Mutating a nanobody against SdhE

The target was the FAD assembly factor SdhE, from unclassified Gammaproteobacteria: MQESRLRWLCRRGMKELDVVMTRYLDSCYAEADEADKKGFIALLEMPDPDLYSLLLGRKTCSNQNAEKVVRSIRDMARNG

The starting binder was this nanobody: EVQLQESGGGLVQAGGSLRLSCAASGSISSDTLRGWYRQAPGKQREVVAVILSSQRTKYVDSVKGRFTISRDNAKNTVYLQMNSLKPEDTAVYYCNVWDLLNNELEEWGKGTLVTVSS

In silico complex, binder last:
Amino acid sequence: MQESRLRWLCRRGMKELDVVMTRYLDSCYAEADEADKKGFIALLEMPDPDLYSLLLGRKTCSNQNAEKVVRSIRDMARNG
Amino acid sequence: EVQLQESGGGLVQAGGSLRLSCAASGSISSDTLRGWYRQAPGKQREVVAVILSSQRTKYVDSVKGRFTISRDNAKNTVYLQMNSLKPEDTAVYYCNVWDLLNNELEEWGKGTLVTVSS
Repeated sequence: MQESRLRWLCRRGMKELDVVMTRYLDSCYAEADEADKKGFIALLEMPDPDLYSLLLGRKTCSNQNAEKVVRSIRDMARNG
Repeated sequence: EVQLQESGGGLVQAGGSLRLSCAASGSISSDTLRGWYRQAPGKQREVVAVILSSQRTKYVDSVKGRFTISRDNAKNTVYLQMNSLKPEDTAVYYCNVWDLLNNELEEWGKGTLVTVSS
């Protein structure tokens, strides 16, 4: 129930973002520690252009928790 | 503890507008999702709009371009501006507060009825 609400927030209308955010939620979030959960939520709060730029590597994020999750998501996309 | 009070519901003709308000008492954390949900007779409660602390918003497709969620931090209040109302918007509208980090920290308002006549 609560996880379905997070899943709805993952869907932003850009296929690239929707797939990778949903994959992290499904694969990593439930077992993540508090810092990683905060990092993922910080990404969910970002506007689409900012999130897209982070995931493409065009910019970095000063939020260390969010930056760590960005790396995890990029690693999963590379292996995926 | 957070307590929520909706206001602004009523009867309106199709094409009309209403503005719902949800005042919150108590402390709301920065990781809190604020939102509006609705339940029509015989249907399941559905999300209408949400607003995150970052001001990111999201709407269900059926209300995009017609409804606007906003917040007033000074009044600890969230609003739903509903324009171009249709009979299918008739429902009880509930506001909600949900802690994104702690799934058990969730509160619902009592609801406010919106009736849109043709």

The target site was mostly helical, with Gln2, Arg5, Leu6, Trp8 and Leu9 in one stretch, Lys38, Ile41 and Glu45 in another, and adjoining loops. The nanobody met it mainly through its CDR2 and CDR3 loops. Numbering is sequential along each chain, without an antibody scheme.

All structures and binding changes here came from computation, not measurement. Each step mutated the template, meaning the best binder so far, and mutations were carried forward only where stated.

1. Val50→Phe made the binder less sticky toward the target in the prediction. This CDR2 valine had rested against target Trp8. A phenyl ring may have been too bulky there, but the variant could not be placed reliably.

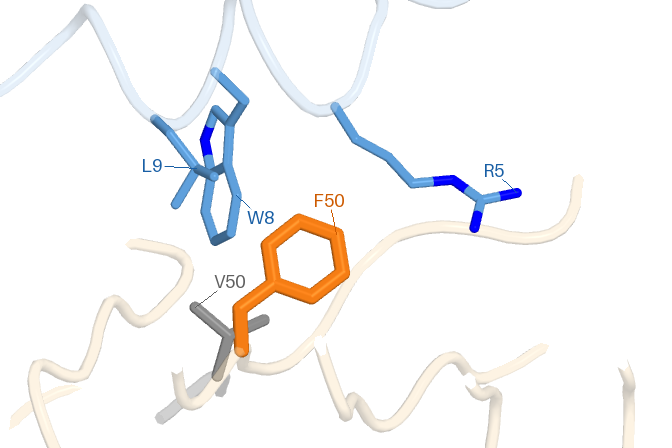
Val50→Phe near target Arg5, Trp8 and Leu9, with the old side chain gray, the new one orange and target residues blue. Dashes in these pictures mark polar contacts in a single prediction; the text goes by what most predictions agree on, which may be fewer bonds.

2. Against the template, Trp98→Val with Glu106→Asp was predicted to leave binding about unchanged. In CDR3, valine kept tryptophan's contact with target Arg5 but lost Gln2 and Leu6, while aspartate preserved the salt bridge to Arg5. Binder Leu52 and Leu100 reached target Leu9 and Leu6 respectively, perhaps compensating.

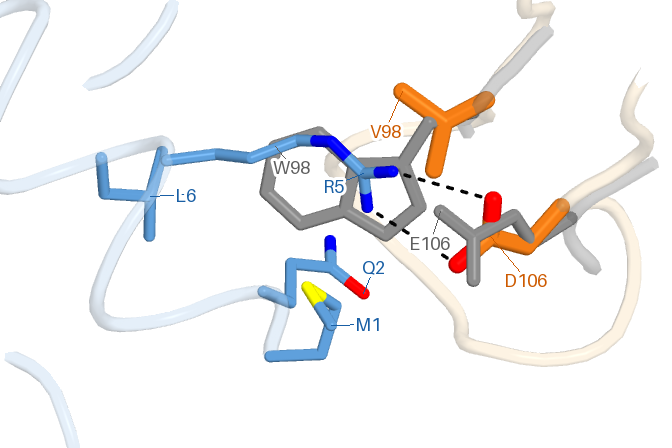
Trp98→Val and Glu106→Asp near target Gln2, Arg5 and Leu6.

3. When Tyr59→Ile, Asn96→Glu and Asn103→Lys were introduced, predicted binding weakened. The CDR2 tyrosine had only grazed target Trp8, whereas the CDR3 asparagines had hydrogen bonded to target Arg5 and Gln2. With no dependable structure for the variant, the cause stayed unclear.

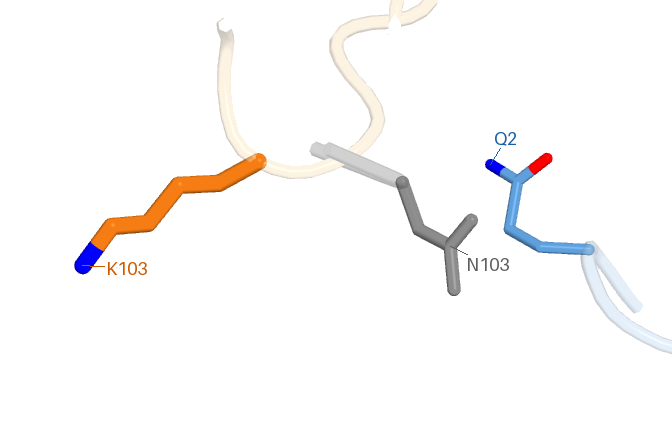
Asn103→Lys near target Gln2, overlaid on the template's pose.

4. Lys58→Gly with Leu101→Trp rendered the modelled binder far less sticky. The CDR2 lysine had hydrogen bonded to the backbone of target Trp8 and Arg11, and the CDR3 leucine had lain against target Lys38 and Ile41. Lost bonds or added bulk could have been responsible, though the new arrangement was uncertain.

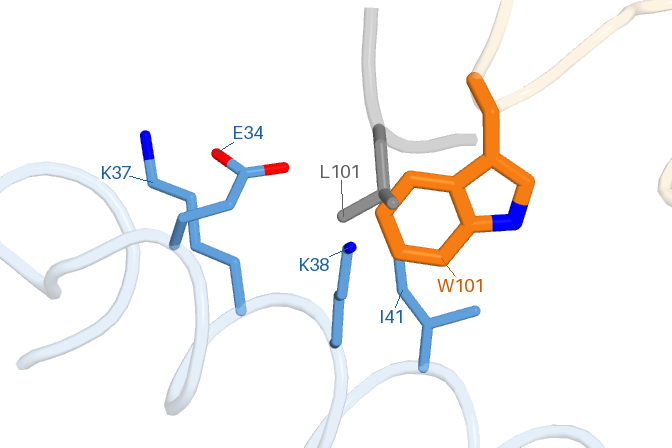
Leu101→Trp near target Glu34, Lys37, Lys38 and Ile41.

5. Ser54→Asp with Leu100→Glu was predicted to give a far poorer binder. The CDR2 serine had hydrogen bonded to target Glu45, and the CDR3 leucine had touched target Ile41. No reliable pose emerged, but carboxylates would plausibly suit neither the acidic neighbor nor the greasy one.

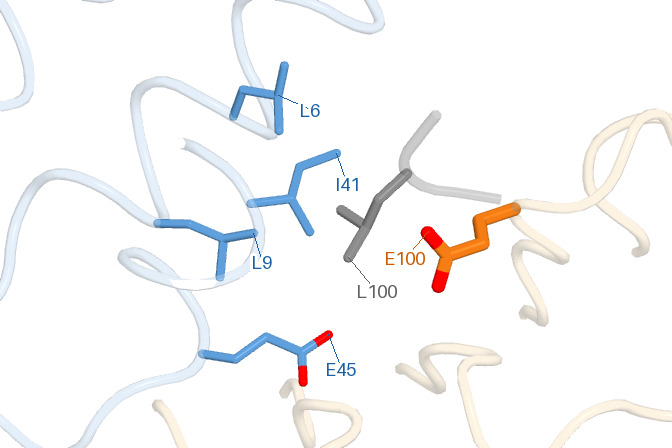
Leu100→Glu, overlaid on the template's pose, near target Leu6, Leu9, Ile41 and Glu45.

6. With Trp98→Ala introduced, predicted binding improved. Tryptophan had covered target Gln2, Arg5 and Leu6, while alanine merely brushed Arg5. However, binder Leu100 now reached target Arg5, Leu6 and Leu9, suggesting that removing the ring let it settle in, more fully than in the earlier valine variant. This became the template.

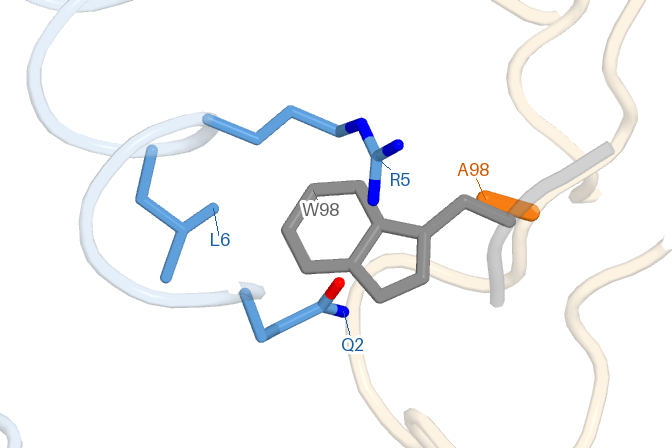
Trp98→Ala near target Gln2, Arg5 and Leu6.

7. Asp31→Phe, Ser54→Leu and Gln55→Gly made the modelled binder stickier. Leucine traded serine's hydrogen bonds for packing against target Ala42, Glu45 and Met46. Glycine hardly met the target but may have relaxed CDR2, as binder Arg56 gained a backbone hydrogen bond with target Glu45. Position 31, in CDR1, had no lasting contact either way. All three were carried forward, their separate contributions unknown.

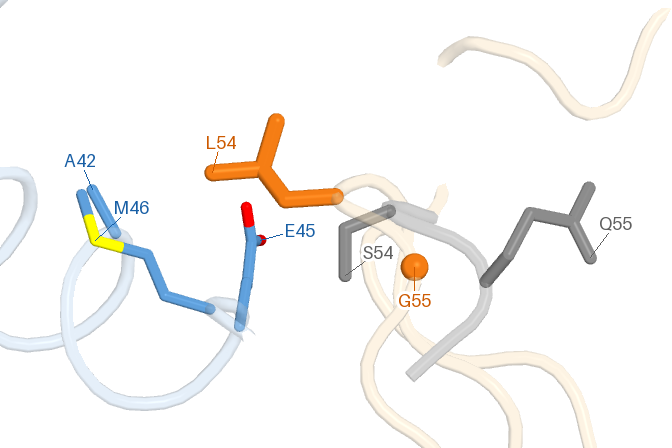
Ser54→Leu and Gln55→Gly near target Ala42, Glu45 and Met46.

8. Against that template, Thr32→Tyr, Asn103→Asp and Glu106→Tyr were predicted to leave a poorer binder. Neither tyrosine held onto the target, so threonine's packing on target Glu45 and glutamate's salt bridge to target Arg5 disappeared. The new aspartate bridged to Arg5 instead, apparently not enough, and binder Tyr37 lost its hydrogen bond there.

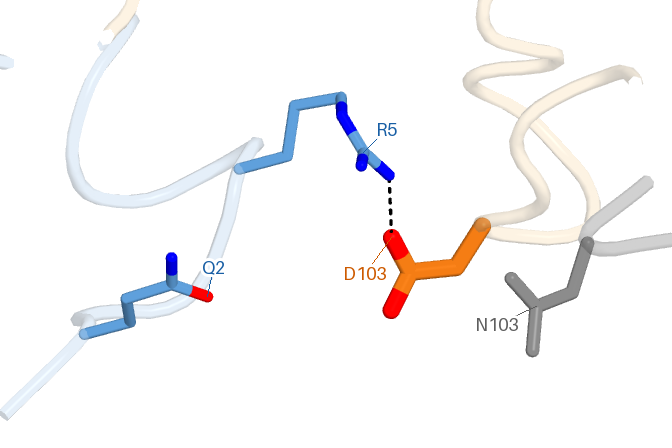
Asn103→Asp near target Gln2 and Arg5.

9. When Arg56→Ile, Lys58→Met and Leu101→Tyr went in, computed binding weakened sharply. Arginine had hydrogen bonded to the target backbone at Leu9 and Leu44, and lysine at Trp8 and Arg11. Their nonpolar replacements still packed but could not donate those bonds, a loss that probably outweighed tyrosine's new hydrogen bonds to target Ala42 and Glu45.

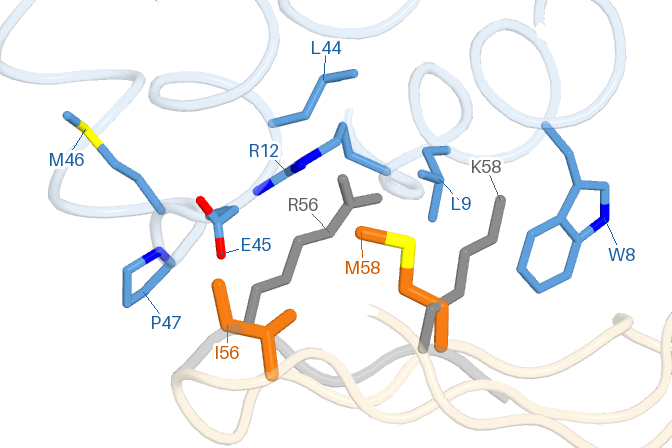
Arg56→Ile and Lys58→Met near target Trp8, Leu9, Arg12 and Leu44 through Pro47.

10. Thr32→Ser with Ser53→Arg rendered the binder stickier in the prediction. In CDR2, arginine replaced a hydrogen bond to target Glu45 with a salt bridge and packing, while the smaller CDR1 residue eased away from that glutamate. Charge pairing was a likely explanation, though untested alone. Both mutations joined the template.

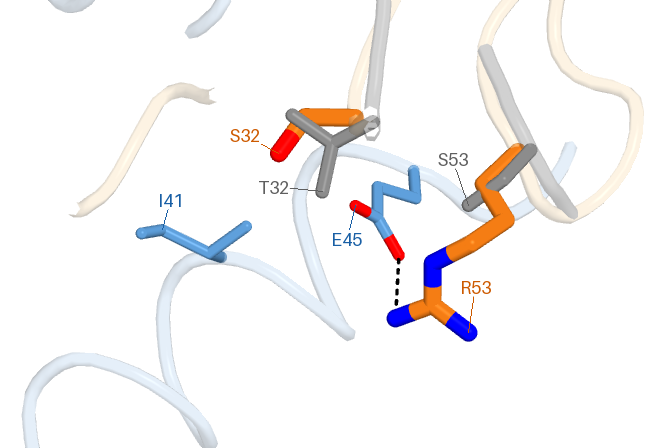
Thr32→Ser and Ser53→Arg near target Ile41 and Glu45.

11. Val50→Ile, Gly55→Glu and Arg56→Asn were predicted to yield a much poorer binder. Isoleucine added contact with target Leu9, and glutamate found no steady partner. Asparagine bonded to the backbone of target Leu44 and Met46 but lost arginine's contacts with Leu9, Arg12 and Pro47, suggesting that reach mattered as well as polarity.

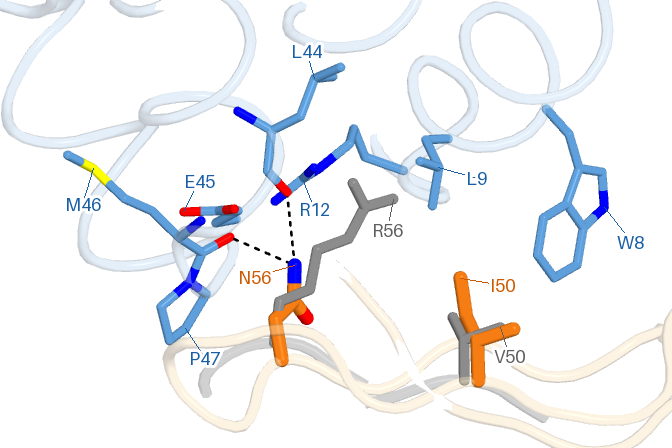
Arg56→Asn and Val50→Ile near target Trp8, Leu9, Arg12 and Leu44 through Pro47.

12. Once Phe31→Asp, Leu52→Phe and Asn103→Asp were introduced, modelled binding fell steeply. Position 31 stayed off the interface, and 103 still touched target Gln2. Phe52 kept leucine's contacts with target Leu9 and Glu45, but its CDR2 neighbors Arg53 and Leu54 lost packing, possibly displaced by the ring.

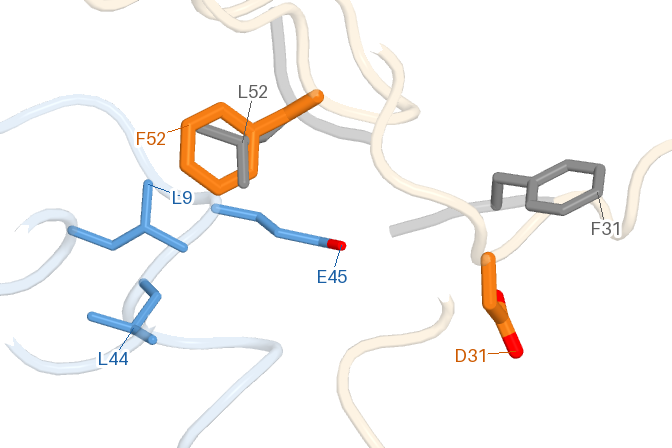
Leu52→Phe and Phe31→Asp, shown with target Leu9, Leu44 and Glu45.

13. Leu54→Arg left the modelled binder about as sticky as before. Arginine retained packing on target Glu45 and Met46, adding contact with Ala42 and a salt bridge to Glu45. That bridge may have offered little because binder Arg53 already paired with the same charge.

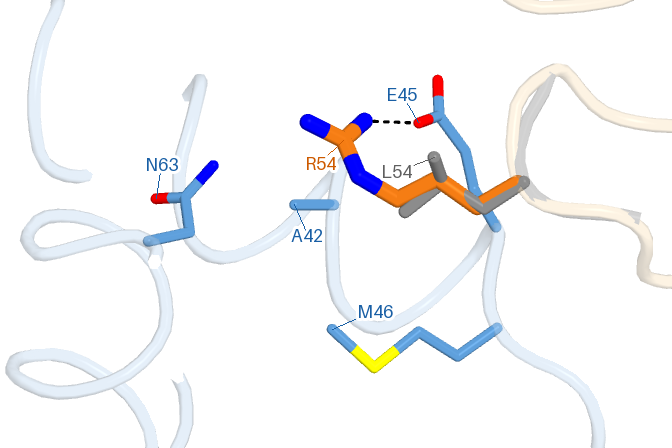
Leu54→Arg near target Ala42, Glu45 and Met46.

14. Compared with the template, Lys58→Arg with Leu100→Phe was predicted to make a far poorer binder. Arginine kept the backbone hydrogen bonds but brought its charge near target Arg11. Phenylalanine touched the same target residues as leucine, while binder Asn103 lost target Gln2. Repulsion or crowding was possible, but the contacts hardly explained so large a drop.

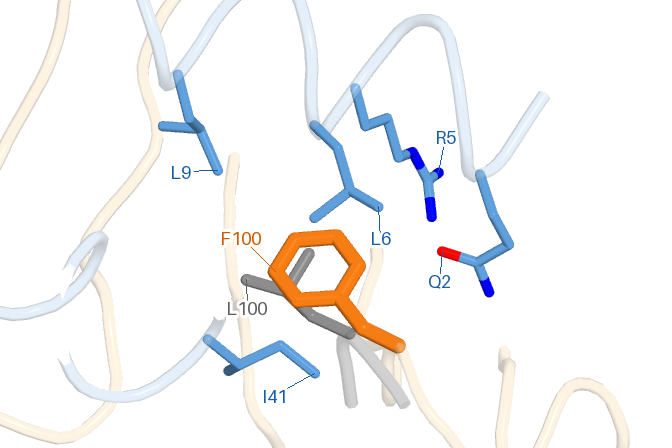
Leu100→Phe near target Gln2, Arg5, Leu6, Leu9 and Ile41.

15. When Ser32→Ala and Leu33→Tyr entered CDR1, predicted binding weakened. Alanine, like serine, only skimmed the target, and tyrosine added target Leu9 to leucine's contact with Arg5. Binder Arg53 lost its packing on target Glu45, which may have cost more than was gained.

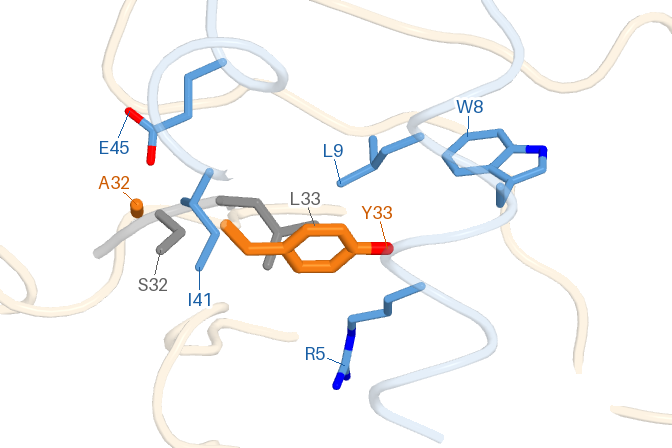
Leu33→Tyr and Ser32→Ala near target Arg5, Leu9, Ile41 and Glu45.

16. Ser32→Asn with Lys58→Leu made the binder far less sticky in the prediction. Asparagine gained a hydrogen bond to target Glu45, and leucine lay against target Trp8 and Leu9. Lysine's bonds to the target backbone vanished, again suggesting that greasy contact could not replace them.

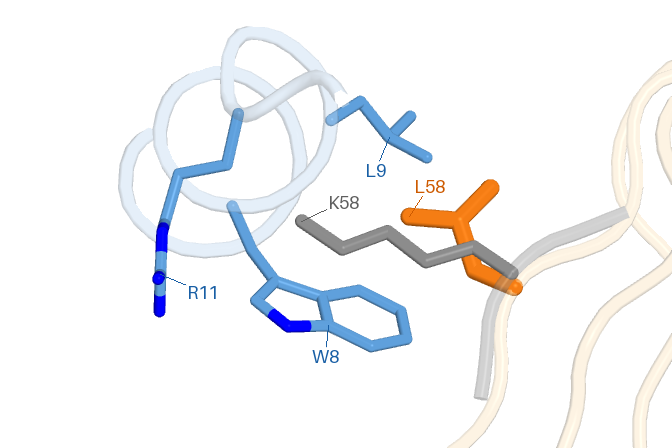
Lys58→Leu near target Trp8, Leu9 and Arg11.

17. Against the template, Leu52→Tyr was predicted to leave a much poorer binder. Tyrosine hydrogen bonded to the backbone of target Leu44 but gave up Leu9. Binder Arg53 and Leu54 both lost their hold on target Glu45, salt bridge included. As with phenylalanine, a ring here seemed to unsettle its neighbors.

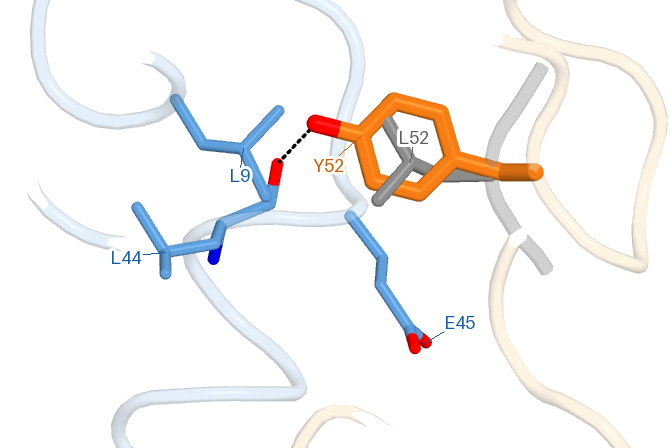
Leu52→Tyr near target Leu9, Leu44 and Glu45.

The best design came from step 10 and carried Asp31→Phe, Thr32→Ser, Ser53→Arg, Ser54→Leu, Gln55→Gly and Trp98→Ala. It was predicted to bind far better than the start, with moderate confidence in its interface.

Its sequence was: EVQLQESGGGLVQAGGSLRLSCAASGSISSFSLRGWYRQAPGKQREVVAVILRLGRTKYVDSVKGRFTISRDNAKNTVYLQMNSLKPEDTAVYYCNVADLLNNELEEWGKGTLVTVSS

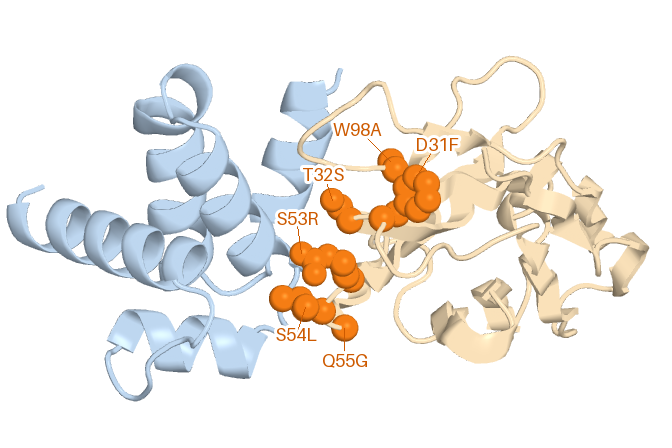
The final complex, with the target pale blue, the binder pale orange and side chains changed from the start as orange spheres.

Overall, the predictions favored long hydrogen bond donors, binder Arg56 and Lys58, reaching the target backbone. Every variant replacing either fared far worse, although each carried other mutations too. Around target Glu45 and Met46, they favored a positive charge at binder position 53 and leucine or arginine at 54. Target Trp8, Leu9 and Ile41 suited modest aliphatic side chains, namely binder Val50, Leu52, Leu100 and Leu101, with a small residue at 98 apparently making room. Binder Tyr37 and Glu106 supplied polar partners for target Arg5.

The predictions most clearly disfavored aromatic rings at binder positions 50, 52 and 98. Less directly, they argued against acids at 54 and 100, and against trading bonds to the target backbone for nonpolar packing.